A nanobody against a Zn-dependent hydrolase

A lysine on a loop near the C-terminus marked the site on this Zn-dependent hydrolase, placing a positive charge beside a patch of isoleucine, valine and phenylalanine side chains. The binder was a nanobody of 116 residues. All structures and binding outcomes described here were computed, and none was measured.

Target sequence: MLKNIKWFGQSGIKISTDKISIYVDPFMLKQSDKADIILITHDHPDHYSEKDIVKLKTNNQIIIAPFNINDTNIMLLPGNSITVKGIKIEAVPAYNIVKTNHPKSKNYAGFIITIDGVKIYHAGDTEKIPEMNNIQCDIAFLPLGQTYTMNTVAEAIDAALATKTKIAIPFHFGLAEGTLDDAKKFVSELTKKGVKSFIMKQE

Starting nanobody: EVKLVESGGGLVQPGGSLRLSCAASGSISSFLFMGWYRQTPGKQRDLVADIFVNGNLRYGDSVKGRFTISRDNTKNTVYLQMNSLKPEDTAVYYCYGYLGGRRDYWGQGTQVTVSS

In silico complex, binder last:
């Protein structure tokens, strides 16, 4: 049963159930914790941070990524899904069309995590891509910024609408790209369009 | 089956206070968000306040600073403390909860009347 969702900055989120702790792209964590499942969207340092992963070590931990991290991680490429510890995890495409930092050929991923029928979409680092029209979710975490991921705030808004999400949350801003004002614009425009949106507290 | 039951509505003078409660039956600590909307005759339901599963709060512009939403997970109840009430706050107040997967629930509504 879903208990909480936390944001740690960049694209780092924690999803908690009454039994399972899941981290996606842990980065710059202030504290140690235990993660039963770790998902890594791609191998860039602000998403794949070995020092943050070490802070999350626990018995029988499962690490899932679309690339080989070590001999024991599960490799999950876009287009595929798996169920681990009772949690369904789907890998979906995440890539740039105009920008060059996240080529489609690298098979970088976003993830859809399903907990008791609640679908949580972590978009990874991506522009608005055609595959988003086929993603139906309850919560979408979307990158925000004009340097490496979305080309404009308007594109990020259109990406949220394409997913048909009930809740759209901006992340990946305020450090390497994007600003708080960009996030406020994202929230304001989506709210006008009837999509629940807010800036999560950074933990 | 989840049911939302509001209470605490009524008649109050301008400047007064009311506390609305919404009790949810079933396994409800799993709501992605819960909150309050209000409706005046001939208008759409407007957001008053809601609380996301992580504790993030959202308020409508006209009630910010006057209303406070809170939640008691042990009683499966969400509250709306309404202070400094104005005639413009007169409306039917609806409890709303979203479980995810297109599972949303509305209470029956409770009338709040602020009469000068």
């Amino acid at each position: 049963m879903l208990k909480n969702i936390k944001w740690f900055g960049q694209s780092g989120i924690k999803i908690s159930t009454d039994k399972i702790s899941i981290y996606v792209d842990p980065f710059m964590l202030k504290q140690s914790d235990k993660a039963d499942i770790i998902l890594i969207t791609h191998d860039h340092p602000d998403h794949y941070s070995e020092k943050d992963i070490v802070k999350l070590k626990t018995n029988n931990q499962i690490i899932i990524a679309p690339f080989n991290i070590n001999d024991t991680n599960i490799m999950l490429l876009p287009g595929n899904s798996i169920t681990v510890k009772g949690i369904k995890i789907e890998a979906v495409p995440a890539y740039n069309i105009v920008k060059t930092n996240h080529p489609k050929s690298k098979n970088y991923a976003g993830f859809i995590i399903t907990i008791d029928g609640v679908k949580i979409y972590h978009a990874g680092d991506t522009e608005k891509i055609p595959e988003m029209n086929n993603i139906q979710c309850d919560i979408a975490f979307l990158p925000l910024g004009q340097t490496y991921t979305m080309n404009t705030v308007a594109e990020a808004i259109d990406a949220a609408l394409a997913t048909k999400t009930k809740i759209a949350i901006p992340f990946h801003f305020g450090l390497a790209e994007g600003t708080l004002d960009d996030a406020k614009k994202f929230v304001s425009e989506l709210t006008k369009k009837g999509v629940k949106s807010f800036i999560m507290k950074q933990e | 089956e989840v049911k939302l039951v509001e209470s605490g509505g009524g008649l109050v003078q301008p400047g007064g206070s009311l506390r609305l409660s919404c009790a949810a039956s079933g396994s409800i600590s799993s709501f992605l968000f819960m909150g309050w909307y209000r409706q005046t005759p001939g208008k759409q339901r407007d957001l008053v306040a809601d609380i996301f599963v992580n504790g993030n709060l959202r308020y409508g512009d006209s009630v910010k600073g006057r209303f406070t939403i809170s939640r008691d997970n042990t009683k499966n109840t969400v509250y709306l403390q309404m202070n400094s009430l104005k005639p413009e706050d007169t409306a039917v107040y609806y409890c709303y909860g979203y479980l995810g997967g297109r599972r949303d629930y509305w209470g029956q509504g409770t009338q709040v009347t602020v009469s000068s």

Residues are numbered sequentially along each chain, without an antibody numbering scheme. In the starting model, the target's lysine, K196, formed a salt bridge with binder D50. Binder L32, F33 and F52 covered the neighbouring hydrophobic patch, while binder Y98, G101 and R103 made hydrogen bonds around target D138 and D116. Each candidate was built from, and compared with, the best design so far, called the template. All mutations were in the binder.

S30G+L32T: a worse binder, by prediction. In the template, these CDR1 residues had rested against target M1 and against target V118, I139 and I167, respectively. Glycine removed a side chain, and threonine offered a shorter, partly polar group to a hydrophobic surface. Either could have been costly, but the candidate could not be placed reliably on the target. It was set aside.

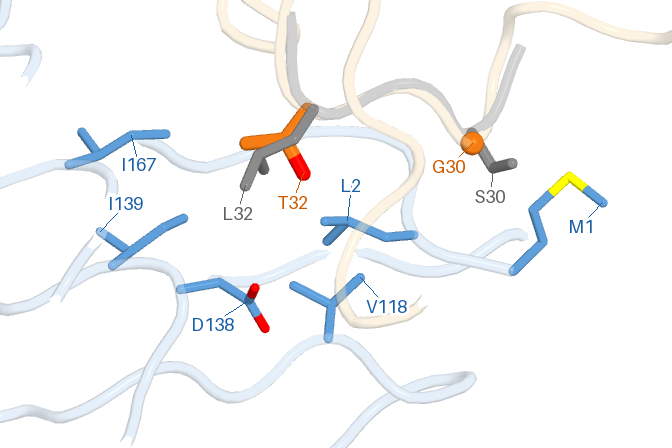
S30G+L32T overlaid on the template's pose near target M1, V118, I139 and I167, with old side chains gray, new ones orange and target residues blue. Only one of the repeated predictions is pictured each time, with dashes for its possible hydrogen bonds; a bond that most other predictions lack is treated as absent in the text.

With L32M+F52V+V53Q, predicted affinity worsened greatly. Binder L32 and the CDR2 residue F52 had shared target I139 and I167, with F52 also reaching I169 and F198, whereas binder V53 had only grazed the target's N-terminal segment. Losing an aromatic ring from the patch was a plausible cause, although without a dependable model the three mutations could not be separated.

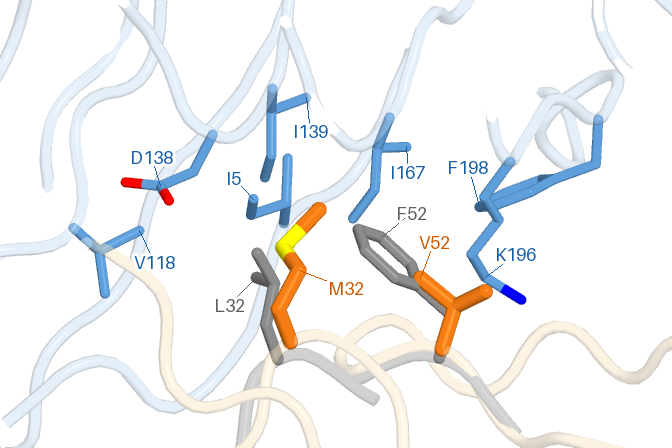
L32M and F52V overlaid on the template's pose, with target I139, I167 and F198.

The S30E+Y98E variant was expected to bind far worse. Binder Y98, in CDR3, had hydrogen-bonded to target D138 and lain against both it and K166. A glutamate there would bring one negative charge up to another, and a second would replace the serine beside target M1. Repulsion was only an inference, since no trustworthy pose emerged.

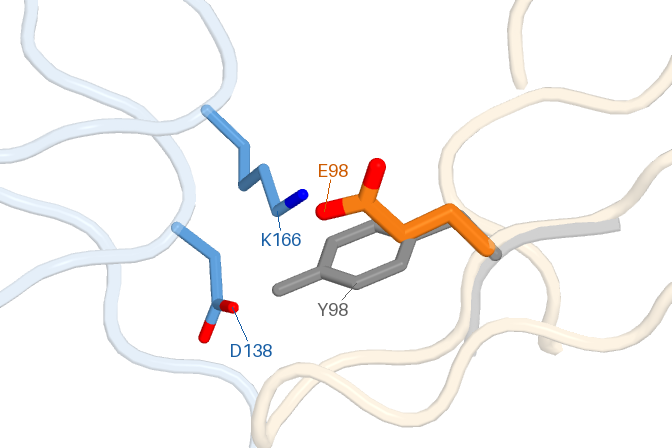
Y98E overlaid on the template's pose, with target D138 and K166.

The mutation N56V was made in CDR2, and the computed outcome was essentially no change. Valine kept the asparagine's contact with target F198 but gave up its hydrogen bond to the backbone of target I199. That bond apparently contributed little, or was offset by a more hydrophobic neighbour for the ring. The starting design remained the template.

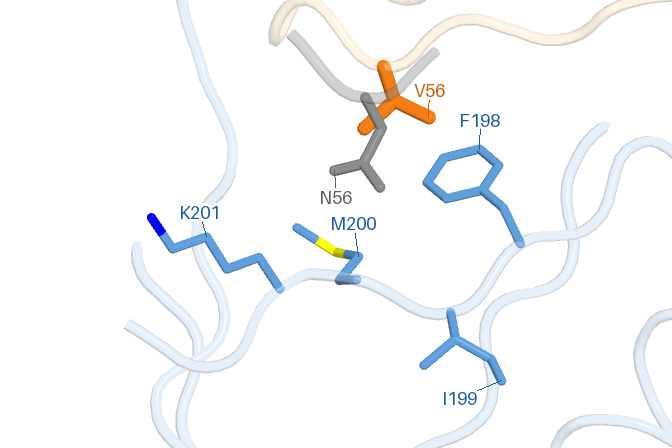
N56V beside target F198 and I199.

According to the prediction, V53I+N56V+Y98W bound far worse than the template. N56V had been harmless alone, which directed suspicion to the other mutations or to the combination. Isoleucine enlarged a residue that had hardly met the target, while tryptophan put a bulkier ring, lacking tyrosine's hydroxyl, next to target D138 and K166. The complex was too uncertain to show what had failed.

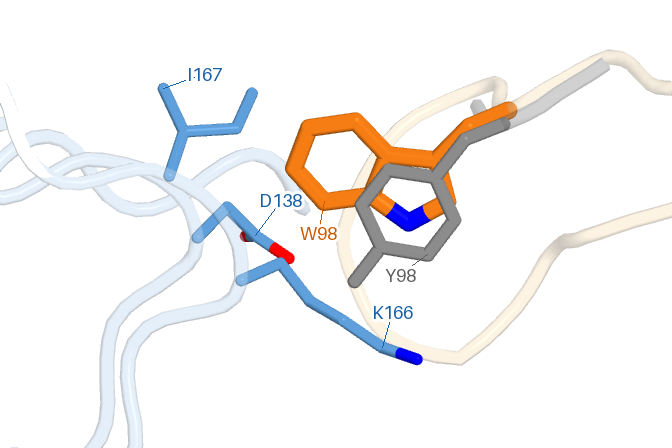
Y98W overlaid on the template's pose, with target D138, K166 and I167.

The S27P+L32V+R58M combination enhanced modelled affinity and became the template. Binder position 27 made no lasting contact as either residue, and V32 kept target V118 and I139 but fell short of I167. Binder R58 had held its positive charge close to target K196, whereas the neutral methionine merely brushed S197 and F198. The binder's framework residue Y37 now hydrogen-bonded to K196, and its V53 settled against target K3. Relief of charge repulsion was a reasonable explanation, though no mutation was tested alone.

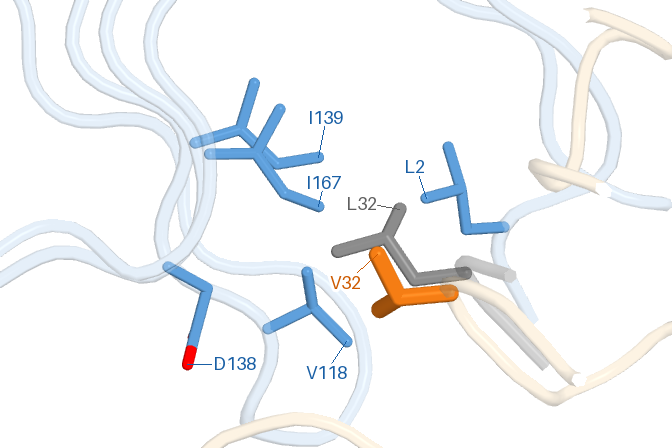
L32V among target V118, I139 and I167.

V53W+N56T: a far better binder in the prediction, and the new template. Binder V53 had reached only target L2 and K3. Tryptophan spread across N4, I5, I139, I167, F198 and M200 and hydrogen-bonded to the backbone of I5. An indole suits such a place, having a broad nonpolar face and an NH able to pair with an exposed backbone carbonyl. Threonine, like the asparagine before it, lay against target F198. The new contacts thus arose at position 53, although the gain belonged to the pair.

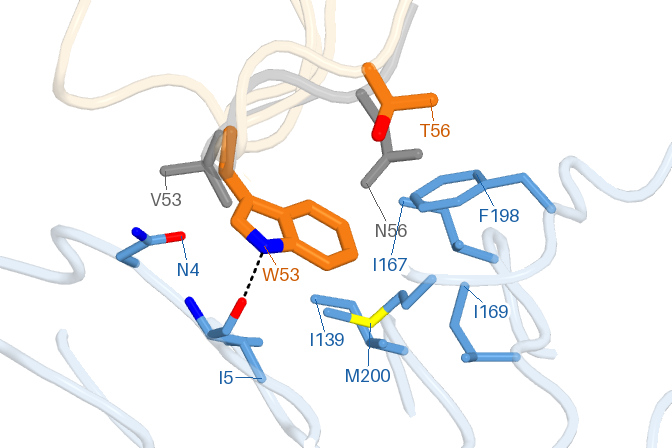
V53W+N56T with target N4, I5, I139, I167, F198 and M200.

With D50Q+Y98W+R102L, computed affinity fell steeply. Glutamine removed the charge that had paired with target K196, tryptophan again replaced the tyrosine at target D138, and leucine replaced an arginine only loosely associated with D138 and K164. Polar interactions on both sides of the patch were at risk, but the candidate had no reliable pose in which to examine them.

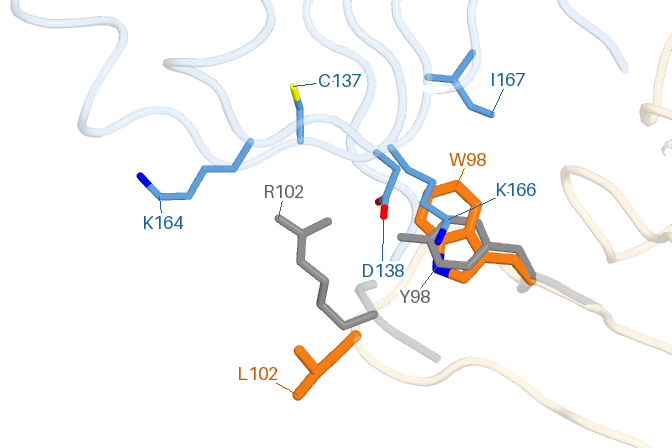
Y98W and R102L overlaid on the template's pose, with target D138, K164 and K166.

The F52V variant was predicted to bind worse. The phenylalanine had spanned target I167, K196 and F198, and valine retained only F198. Binder W53 also lost its hydrogen bond to target I5 and its contact with M200. New contacts from binder D50, N54 and M58 did not compensate. The ring seemed both to cover the patch and to help seat the neighbouring tryptophan, and it was kept.

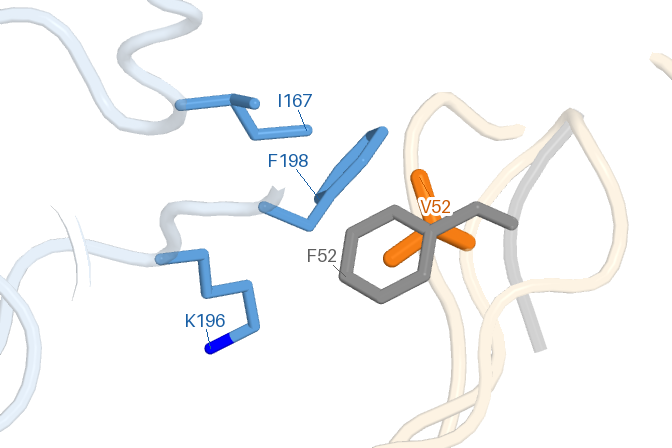
F52V with target I167, K196 and F198.

The mutation Y98H was introduced, and the predicted outcome was a decline. Histidine preserved the hydrogen bond to target D138 and the contact with K166, but no longer lay closely against D138. Binder F33 also lost touch with K166. A hydrogen bond alone was evidently insufficient, and the larger tyrosine ring probably fitted this edge of the site more fully.

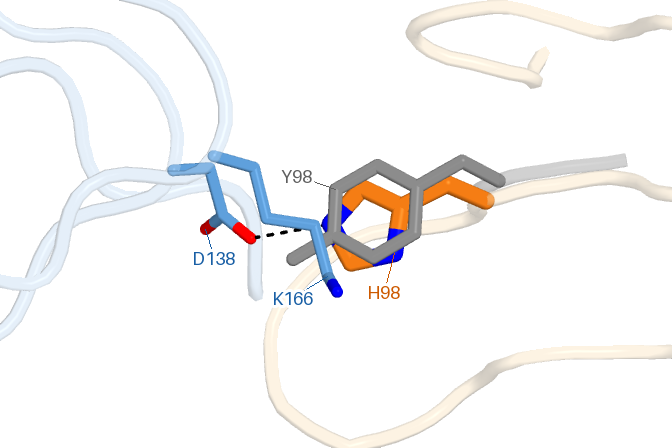
Y98H with target D138 and K166.

In the prediction, V32L bound better than the template and replaced it. The restored leucine regained target I167 while keeping V118 and I139, although binder G101 lost a backbone hydrogen bond to target G117. The extra reach across these strand residues appeared to be worth more than that bond. The result also suggested that the earlier triple mutant had advanced despite L32V.

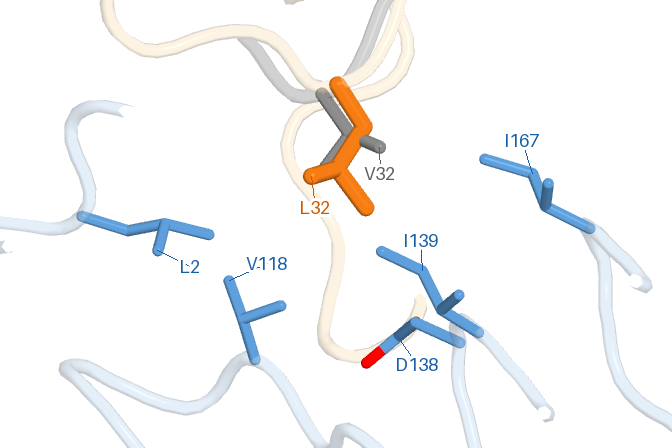
V32L with target V118, I139 and I167.

The W53V+T56V combination sharply reduced predicted affinity. Binder V53 retreated to target L2 and K3, giving up the tryptophan's hydrophobic contacts and backbone hydrogen bond, and binder F33 lost target K166. Position 56 still met target F198. Since valine had been tolerated there earlier, loss of the indole was the likelier cause, though it was not isolated.

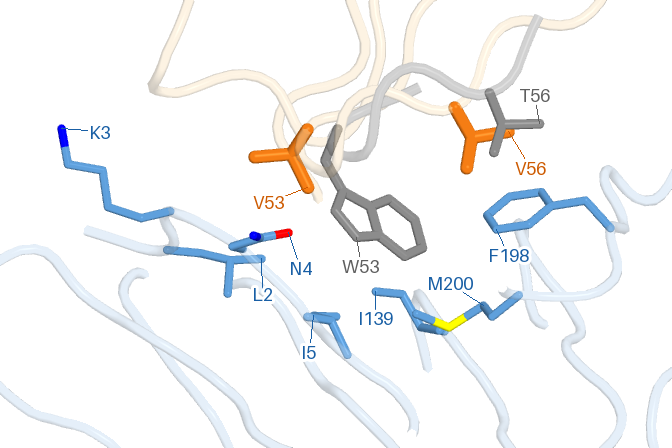
W53V+T56V with target L2, K3, I5, I139 and F198.

W53N+T56V: a worse binder, as modelled. Asparagine hydrogen-bonded to the backbone of target L2 and K3, binder V56 stayed against F198, and binder L32, D50 and F52 picked up contacts with target M1, K196 and L2, respectively. These interactions may explain why the loss was smaller than with valine at 53. They nevertheless left uncovered much of the surface that tryptophan had buried, and the template stood.

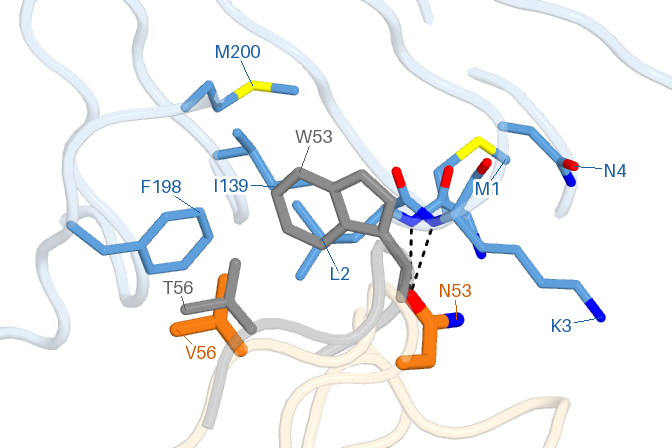
W53N+T56V with target L2, K3, I139 and F198.

With D50I, modelled affinity worsened greatly. The salt bridge to target K196 vanished, and isoleucine found no stable contact in its place. The nanobody shifted on the target, and its F33 lost target K166. As this mutation stood alone, it gave good grounds to infer that the charge pair helped fix the binder's orientation.

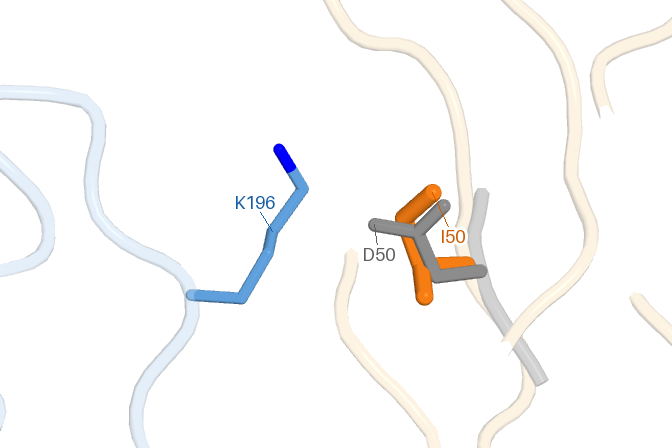
D50I with target K196.

The S29E variant was expected to bind about equally well. This CDR1 serine had only skimmed target L2, and glutamate skimmed L2 and K3 without forming a salt bridge to that lysine. Binder R102 gained a hydrogen bond to target Q136, to no evident benefit. A charge at the rim, presumably still well solvated, seemed to matter little, and serine was retained.

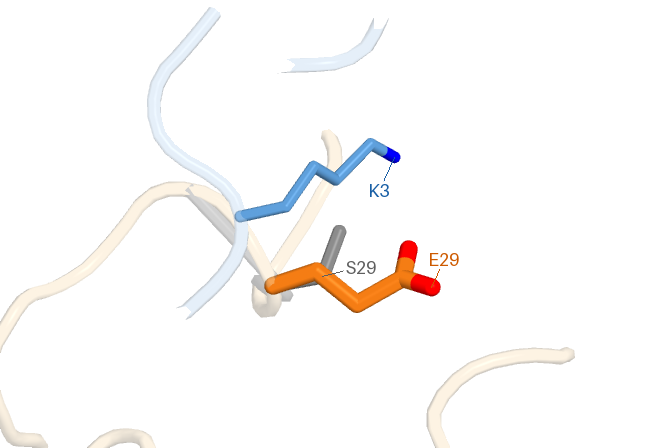
S29E with target K3.

The mutation T56Y was made, and the computed outcome was no appreciable change. Tyrosine rested against target F198 as threonine had, and its larger ring found no additional partner. Together with N56V, this suggested a position tolerant of both size and polarity. Threonine stayed in the template.

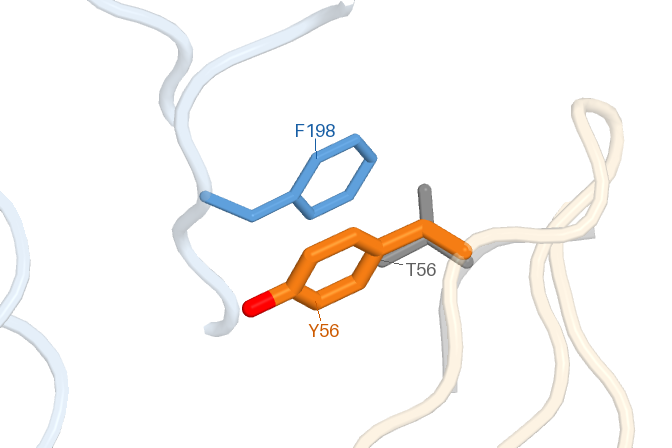
T56Y with target F198.

According to the prediction, Y98I bound far worse than the template. Isoleucine kept contact with target K166 but lost both the hydrogen bond and the close fit to D138, and binder F33 again parted from K166. A new salt bridge from binder D104 to K166 did not rescue it. The milder loss with histidine was consistent with D138 needing a hydrogen-bonding partner, best supplied on a tyrosine ring.

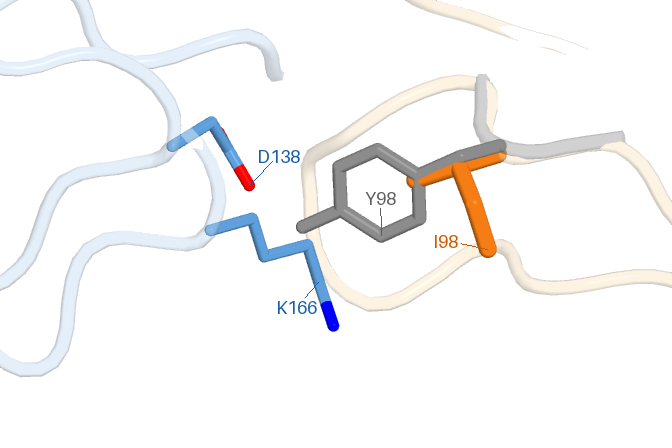
Y98I with target D138 and K166.

The best design overall was the template established by V32L. It carried S27P+V53W+N56T+R58M relative to the start, had a confidently modelled interface, and was predicted to bind far better than the starting nanobody.

Final nanobody: EVKLVESGGGLVQPGGSLRLSCAASGPISSFLFMGWYRQTPGKQRDLVADIFWNGTLMYGDSVKGRFTISRDNTKNTVYLQMNSLKPEDTAVYYCYGYLGGRRDYWGQGTQVTVSS

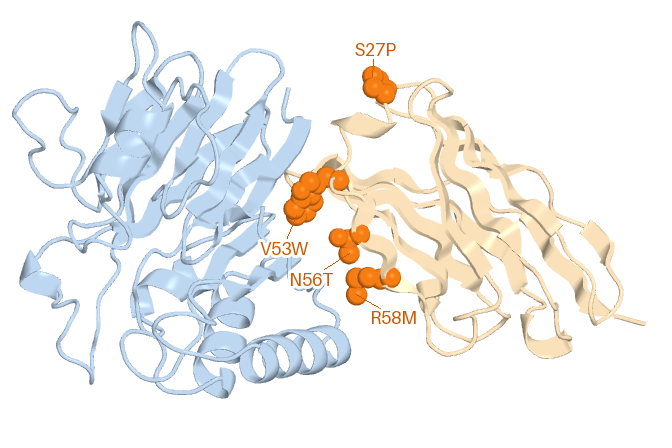
The final complex, with the target pale blue, the binder pale orange and the side chains that differ from the start shown as orange spheres.

For this target, the predictions favored a well-covered hydrophobic patch flanked by specific polar partners. On the binder, that meant leucine at 32 to span target V118, I139 and I167, and phenylalanine at 52 against I167, K196 and F198, with F33 alongside. The best designs also had tryptophan at 53, reaching from the backbone of target I5 to F198 and M200. Target K196 called for the negative charge of binder D50, supported by Y37, and possibly for a neutral residue at binder 58. Target D138 was best served by tyrosine at binder 98, with G101 and R103 adding hydrogen bonds nearby. Binder positions 29 and 56 tolerated the changes tried. The predictions weighed against smaller side chains at 32, 52 and 53, removal of the charge at 50, and every replacement tried for Y98, even when new contacts appeared elsewhere.